# A nanobody against the Enterococcus protein UAS_00850

A threonine stands where a loop turns into a helix, offering both a hydroxyl for hydrogen bonding and a methyl for packing. It belongs to the UPF0223 protein UAS_00850 from Enterococcus, the target of a 126-residue nanobody. All structures and binding effects described here come from computation, not experiment.

Target sequence: MQEYQYPLDLDWSTSEMVVVMKMWEVLEAANEEGVQVADFLQAYQKFKEVVPAIGEERRLGREFEKSSGYSLYHTVKAVKEQGTGRFKMGGETKKGRKK

Starting nanobody: QVQLVESGGGLVQAGGSLRLSCAVSGRTSSILLMGWFRQAPGKEREFVATIFVSYHTTLYADSVKGRFTISRDTAKNMVFLQMNSLKIEDTALYYCAVLKGASERPVTGFRMYDYWGQGTQVTVSS

A model of the two together, with the target as the first chain:
């Protein structure tokens, strides 16, 4: 059972919520046990279909980071820079609370 | 075909607590959401809380956030609503509901849920 709640918008359909929850799940994996880059980017592309506006993506990402400690922005950036293979976010870059 | 049976309703003083239970039976494969709605006299059913079965993610109506907790007992096929800090405006007939399969429907729309229980009355007195 997770300690925090996934950010979701009640205006979304149930299908849209499932897509967004998958984004949060792969974001957790990227910051914890690791994730295949292809799986992360696929989830991110589908997430962008639900949340196309960058302002909303940033707001949701900050909301998730506030409760989880994991940054959507920095993780997406790092996964894209790696490009292939299995990715795991380094603890030194994004581990812990933002001040 | 899914059957839902609510229990645990009753009379409680404002500020008090009550725990509702919903036993779920029948063909329970592919259930996406289990949740609670409520209906006060003269009003439509309103969304209270839901849990995504596979993700254990919970959603709450703003009016109950911080006071109500939805949870699940997978082994017993049960869903619960722990209601704390009850207010007179929480008085309503509480329904358990199930949605099977993902759809383009909003989680808060009562017309979209496939299966419903009979309801259990919660009455909050001052």
């Amino acid at each position: 059972m997770q300690e925090y709640q996934y950010p979701l918008d009640l205006d979304w359909s149930t299908s849209e919520m499932v897509v967004v929850m998958k984004m949060w799940e792969v974001l957790e994996a990227a910051n914890e046990e690791g994730v295949q880059v292809a799986d992360f980017l696929q989830a991110y592309q589908k997430f962008k279909e639900v949340v196309p506006a960058i302002g909303e993506e940033r707001r949701l990402g900050r909301e998730f980071e506030k409760s989880s400690g994991y940054s959507l922005y920095h993780t997406v950036k790092a996964v894209k820079e790696q490009g292939t293979g299995r990715f795991k976010m380094g603890g030194e870059t994004k581990k812990g609370r933002k001040k | 075909q899914v059957q839902l049976v609510e229990s645990g309703g009753g009379l409680v003083q404002a500020g008090g607590s009550l725990r509702l239970s919903c036993a779920v039976s029948g063909r329970t494969s592919s259930i996406l959401l289990m949740g609670w709605f409520r209906q006060a006299p003269g009003k439509e059913r309103e969304f209270v809380a839901t849990i995504f079965v596979s993700y254990h993610t919970t959603l709450y109506a703003d009016s109950v956030k911080g006071r109500f907790t939805i949870s699940r007992d997978t082994a017993k096929n049960m869903v619960f609503l722990q209601m704390n800090s009850l207010k007179i405006e929480d008085t309503a007939l509480y329904y358990c509901a199930v949605l099977k399969g993902a759809s383009e429907r909003p989680v808060t729309g009562f017309r979209m849920y496939d299966y419903w229980g009979q309801g259990t009355q919660v009455t909050v007195s001052s």

Numbering is sequential along each chain, not by an antibody scheme. The threonine is the target's Thr14, and it and Ser15 hydrogen-bond to the binder's CDR3. CDR2 covers the target's Met17 and Met21 on the same helix, along with loop residues Tyr6, Leu8 and Leu10. Each mutant is made from, and compared with, the best design so far, called the reference.

## L32V and Y55T

We would expect this mutant to bind more weakly than the reference. The binder's Leu32, in CDR1, only grazes target Thr14 and Val18, whereas Tyr55, in CDR2, lies against Met21 and Glu25. The mutant yields no reliable bound structure. Losing the aromatic surface is a plausible cause, but the two substitutions cannot be separated.

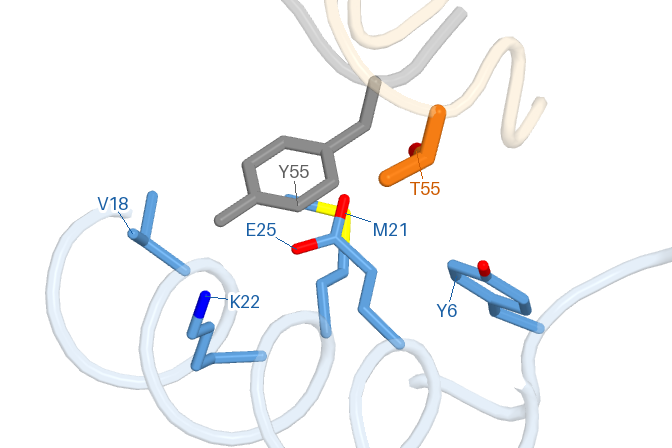
Y55T near Tyr6, Val18, Met21, Lys22 and Glu25, with the old side chain gray, the new one orange and target residues blue. Dashes in these pictures mark polar contacts in a single prediction; the description keeps to bonds found in a majority of the models.

## T57I

The T57I mutant is predicted to associate less readily than the reference. Thr57 of CDR2 rests on the target's Tyr6 and Met21. Isoleucine trades the hydroxyl for an ethyl group, which might seem to suit these neighbours, but its complex is too uncertain to interpret.

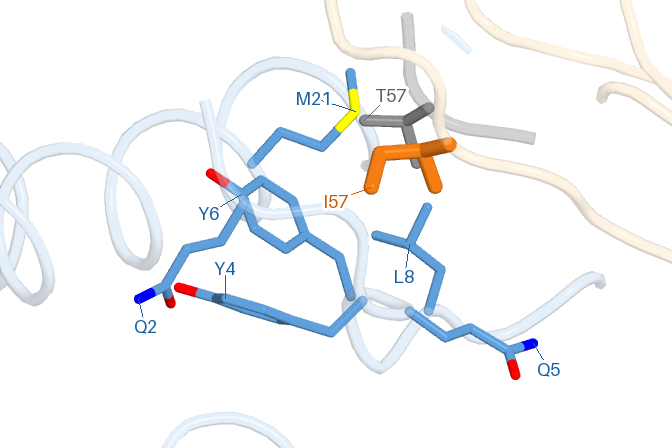
T57I beside target Gln5, Tyr6, Leu8 and Met21.

## T57Y

After T57Y, the modelled interface is plausibly less stable. Again no dependable pose emerges. With both replacements larger than threonine, space against the target's Tyr6 and Met21 may be limited.

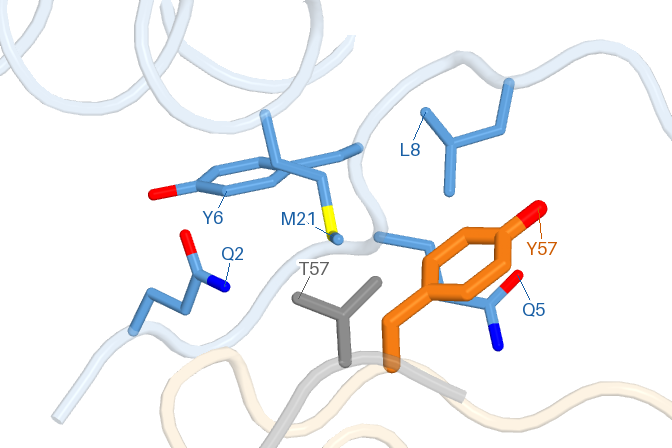
T57Y beside target Gln5, Tyr6, Leu8 and Met21.

## T58S

T58S is expected to leave binding about the same. Thr58 of CDR2 makes two hydrogen bonds to target Gln5, and serine keeps only the backbone one, suggesting that the other is dispensable. Elsewhere, binder Leu32 gains contact with Val18 while Thr57 leaves Tyr6. The starting design remains the reference.

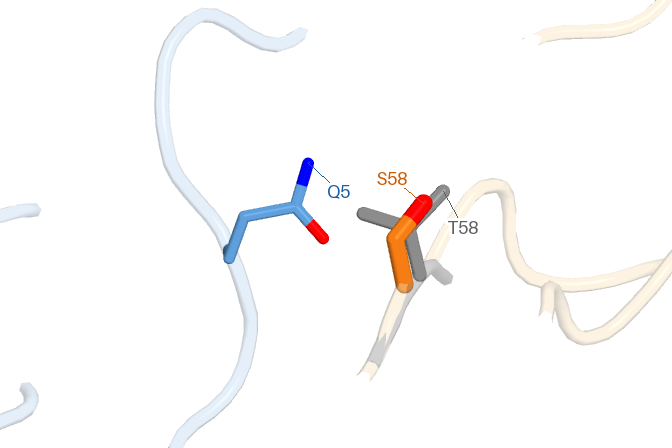
T58S with target Gln5.

## L59Q and E104Y

With L59Q and E104Y, the binder is predicted to hold the target far less firmly. Leu59 of CDR2 sits among the target's Leu8, Leu10 and Met17, and Glu104 of CDR3 hydrogen-bonds to Ser15. The mutant cannot be placed with confidence. A polar amide probably suits that greasy patch poorly, though the tyrosine may share responsibility.

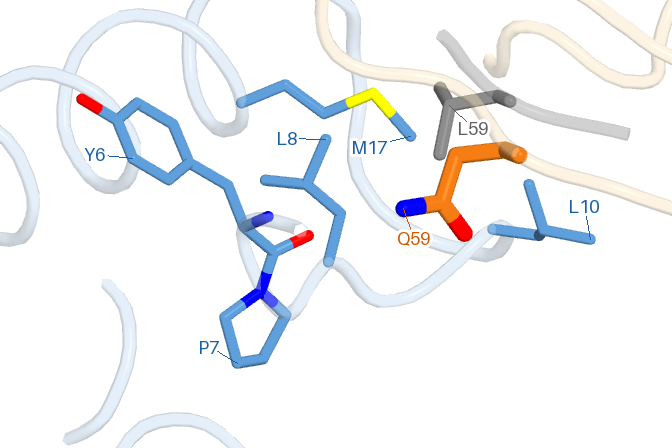
L59Q among target Leu8, Leu10 and Met17.

## S103T

For S103T, we would expect stronger binding, and this mutant becomes the reference. Threonine preserves all the hydrogen bonds that this CDR3 position makes to target Thr14 and Ser15. Binder Phe47 and Thr108 lose contact with Leu10, and Thr57 with Tyr6, so the contacts do not explain the gain. The branched side chain may steady the loop.

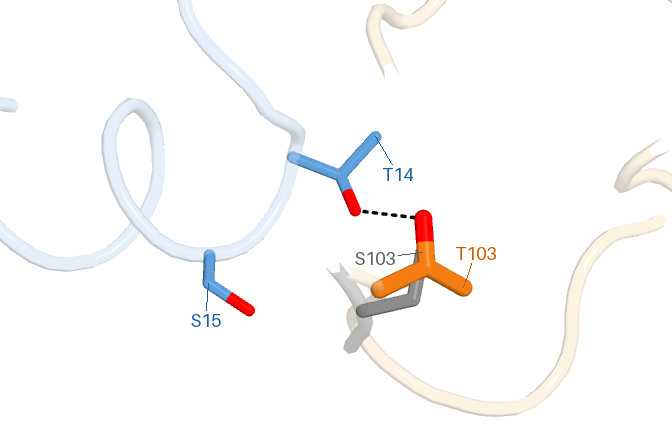
S103T with target Thr14 and Ser15.

## T58N and M112T

This mutant is predicted to associate about as readily as the reference, which stays unchanged. Asn58, like serine before it, retains just the backbone bond to target Gln5. In CDR3, Met112 packs against target Thr14, which the shorter threonine scarcely reaches. Neither lost contact appears essential.

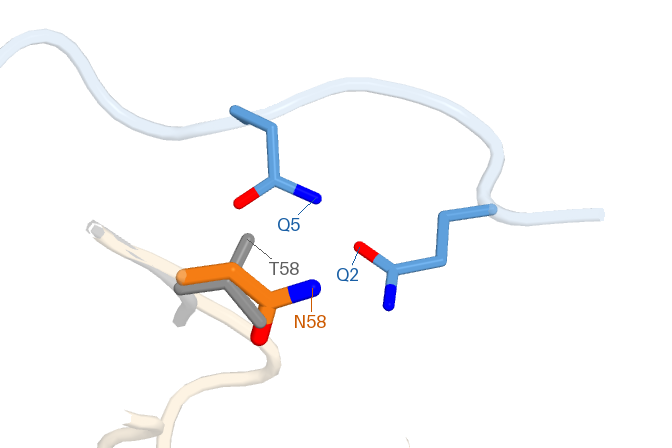
T58N near target Gln2 and Gln5.

## Y55W and V107P

The modelled interface after Y55W and V107P is plausibly more stable, and both are carried forward. In the reference, Tyr55 covers the target's Tyr6, Met21 and Glu25. The larger indole adds Val18 and Lys22, spanning more of the helix face. In CDR3, Pro107 keeps valine's contacts with target Thr14 and Met17, although binder Leu99 leaves Thr14. Wider packing, a stiffer loop or both could account for the gain.

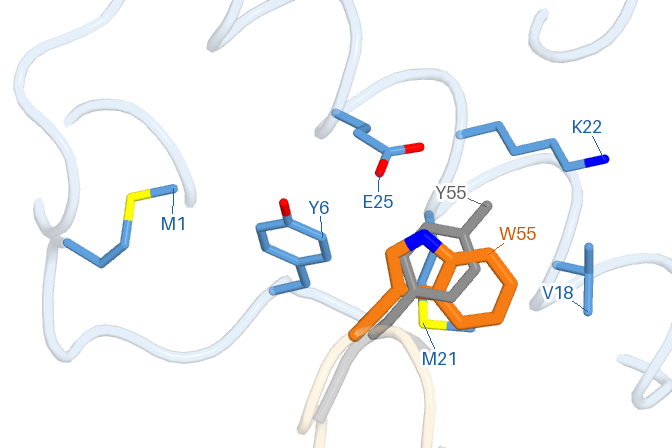
Y55W against target Tyr6, Val18, Met21, Lys22 and Glu25.

## A102Y

The expected effect of A102Y is weaker binding. Ala102 of CDR3 touches target Ser15, whereas tyrosine lies on Val18. Binder Phe52 shifts from Leu8 to Thr14 and Glu104 gains a bond to Ser13, but Thr103 loses its hydrogen bonds to Thr14. The bulky ring seems to disturb its neighbour's anchoring.

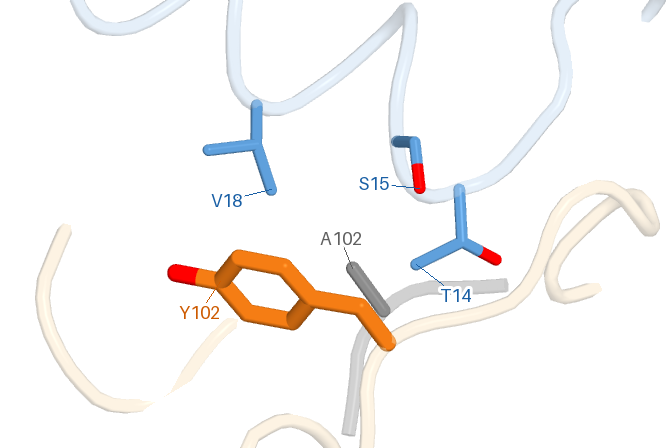
A102Y near target Thr14, Ser15 and Val18.

## F52Y and E104T

With F52Y and E104T, the predicted hold on the target is much looser. Phe52 of CDR2 contacts the target's Leu8, Met17 and Met21. Tyrosine keeps only Met17, which binder Leu59 no longer touches, and Thr104 lacks glutamate's bond to Ser15. A hydroxyl may be unwelcome in this nonpolar cluster, but its effect is not isolated.

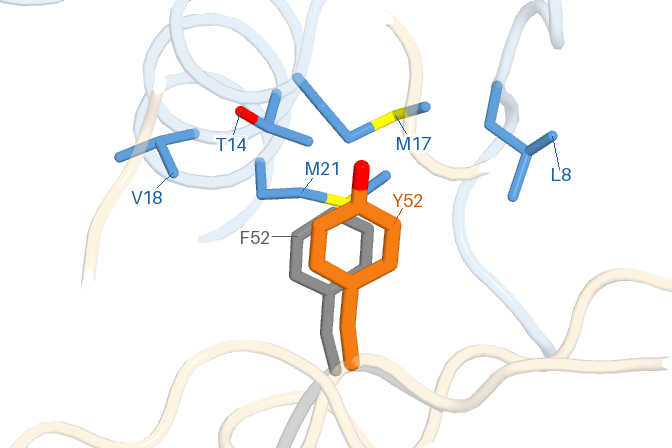
F52Y among target Leu8, Met17 and Met21.

## A102P and R105H

We would expect this mutant to bind more strongly, and it becomes the reference. Pro102 rests on target Ser15 as alanine does, and His105, also in CDR3, keeps arginine's main-chain hydrogen bond with Thr14. The unchanged contacts offer no explanation. Proline may help preorganize the loop, though either substitution could be responsible.

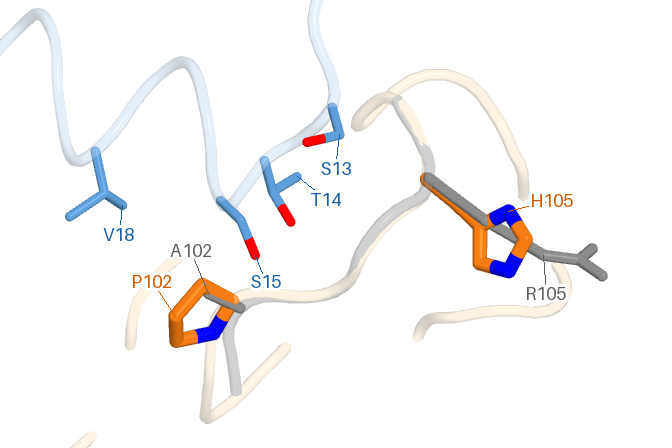
A102P and R105H near target Ser13, Thr14, Ser15 and Val18.

## E104D and M112I

This mutant is predicted to associate more readily, and both substitutions are retained. The shorter Asp104 gives up the hydrogen bond to target Ser15, and Ile112 only brushes Thr14, against which binder Leu99 packs once more. The reason for the gain is unclear, but the bond from Glu104 appears unnecessary.

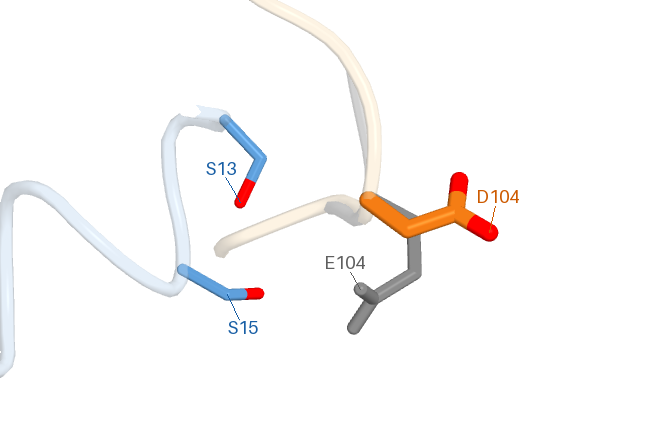
E104D near target Ser13 and Ser15.

## P107H

P107H plausibly makes the modelled interface less stable. Pro107 fits against the target's Thr14 and Met17, while histidine makes only glancing contact there. Binder Phe52, Thr57 and Leu59 all lose target Leu8, suggesting that a larger, more polar ring in CDR3 unsettles CDR2 as well.

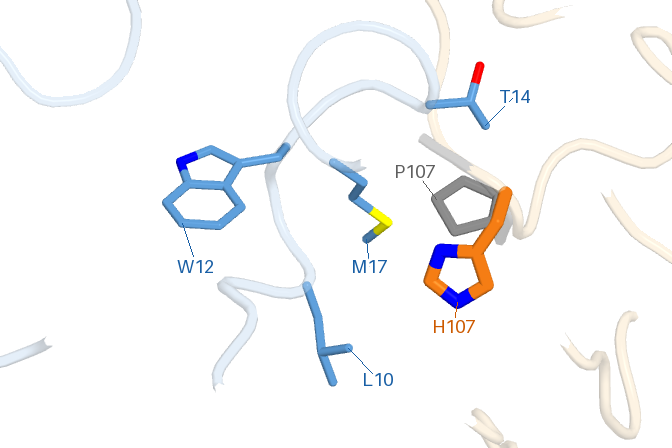
P107H near target Leu10, Trp12, Thr14 and Met17.

## T57W and L59V

The likely effect of T57W and L59V is far weaker predicted binding. Trp57 adds the target's Gln5 and Tyr6 to threonine's current partners, Leu8 and Met21. Val59, shorter than leucine, keeps Leu10 but loses Leu8 and Met17. Crowding at 57 would fit the earlier mutants, and a gap at 59 may compound it.

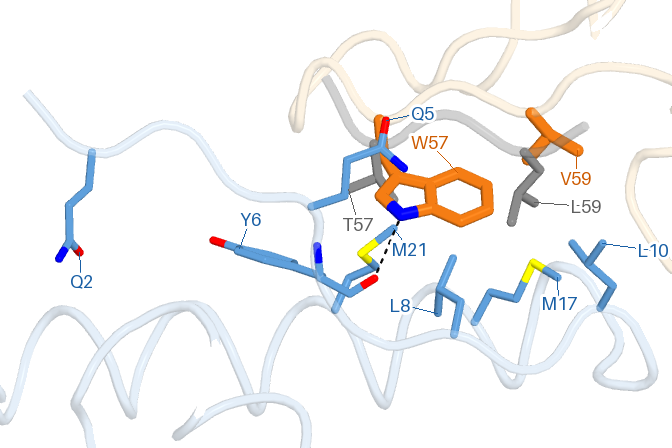
T57W and L59V with target Tyr6, Leu8, Leu10, Met17 and Met21.

## T103H and P106Y

With T103H and P106Y, the binder is predicted to grip far less firmly. His103 keeps the backbone bonds to target Ser15 but loses those to Thr14. In CDR3, Tyr106 packs on the target's Asp11, Trp12 and Ser13, which proline only skims. Binder Phe52 and His105 gain contacts with Thr14, but Phe52 and Leu59 leave Leu8, and Thr58 loses a bond to Gln5. The new contacts apparently cannot make up for these losses.

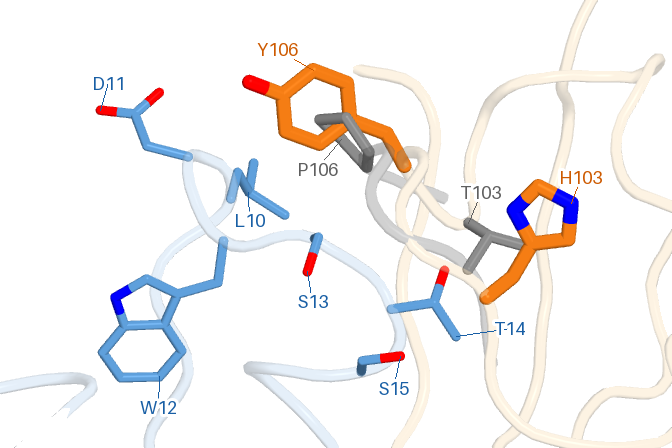
T103H and P106Y along target Leu10 to Ser15.

## S54E

For S54E, we would expect binding on par with the reference, which is kept. Ser54 of CDR2 has no lasting target contact. Glutamate brings a negative charge near target Glu25, and binder Trp55 loses a hydrogen bond to that residue. Solvent may soften the repulsion.

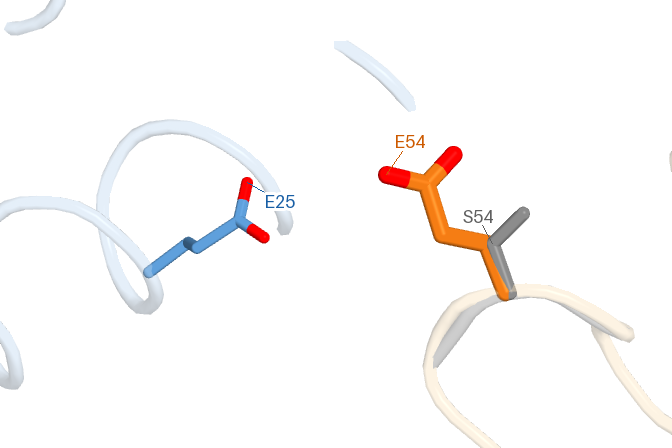
S54E near target Glu25.

## H105Y

The H105Y mutant is predicted to associate about as readily as the reference and is not carried forward. Tyrosine, like histidine and arginine, keeps the main-chain bond with target Thr14, an interaction that needs no particular side chain.

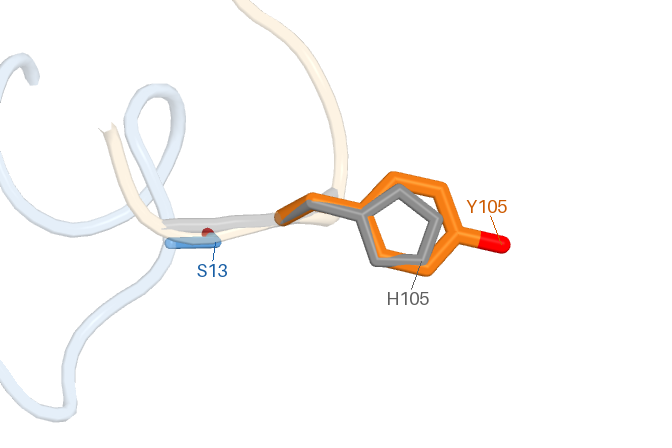
H105Y near target Ser13.

## What the target asks of a binder

The best design is the reference established by E104D and M112I, which also carries Y55W, A102P, S103T, R105H and V107P. It has a confidently modelled interface and is predicted to bind far better than the starting nanobody.

Final sequence: QVQLVESGGGLVQAGGSLRLSCAVSGRTSSILLMGWFRQAPGKEREFVATIFVSWHTTLYADSVKGRFTISRDTAKNMVFLQMNSLKIEDTALYYCAVLKGPTDHPPTGFRIYDYWGQGTQVTVSS

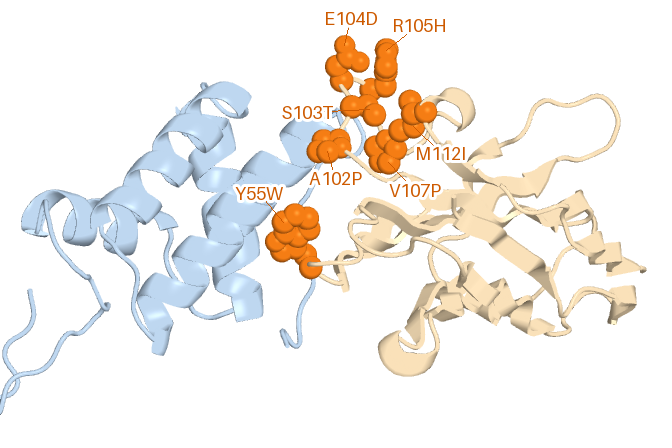
The final complex, with the target pale blue, the binder pale orange and side chains that differ from the start as orange spheres.

The predictions favor nonpolar packing on the target's Leu8, Leu10, Met17 and Met21, supplied by binder Phe52 and Leu59 with a small threonine at 57. Beside them, a broad aromatic such as Trp55 covers the helix from Val18 to Glu25.

At target Thr14 and Ser15, they favor a compact CDR3, with Thr103 and the backbone of residue 105 providing hydrogen bonds, flanked by prolines at 102 and 107. Binder positions 54, 58, 105 and 112 tolerate some variation.

The changes to avoid are added bulk at 57, 102 or 107 and, on the less certain evidence of paired substitutions, polar groups at 52 or 59, shorter side chains at 55 or 59, and large rings at 103 or 106.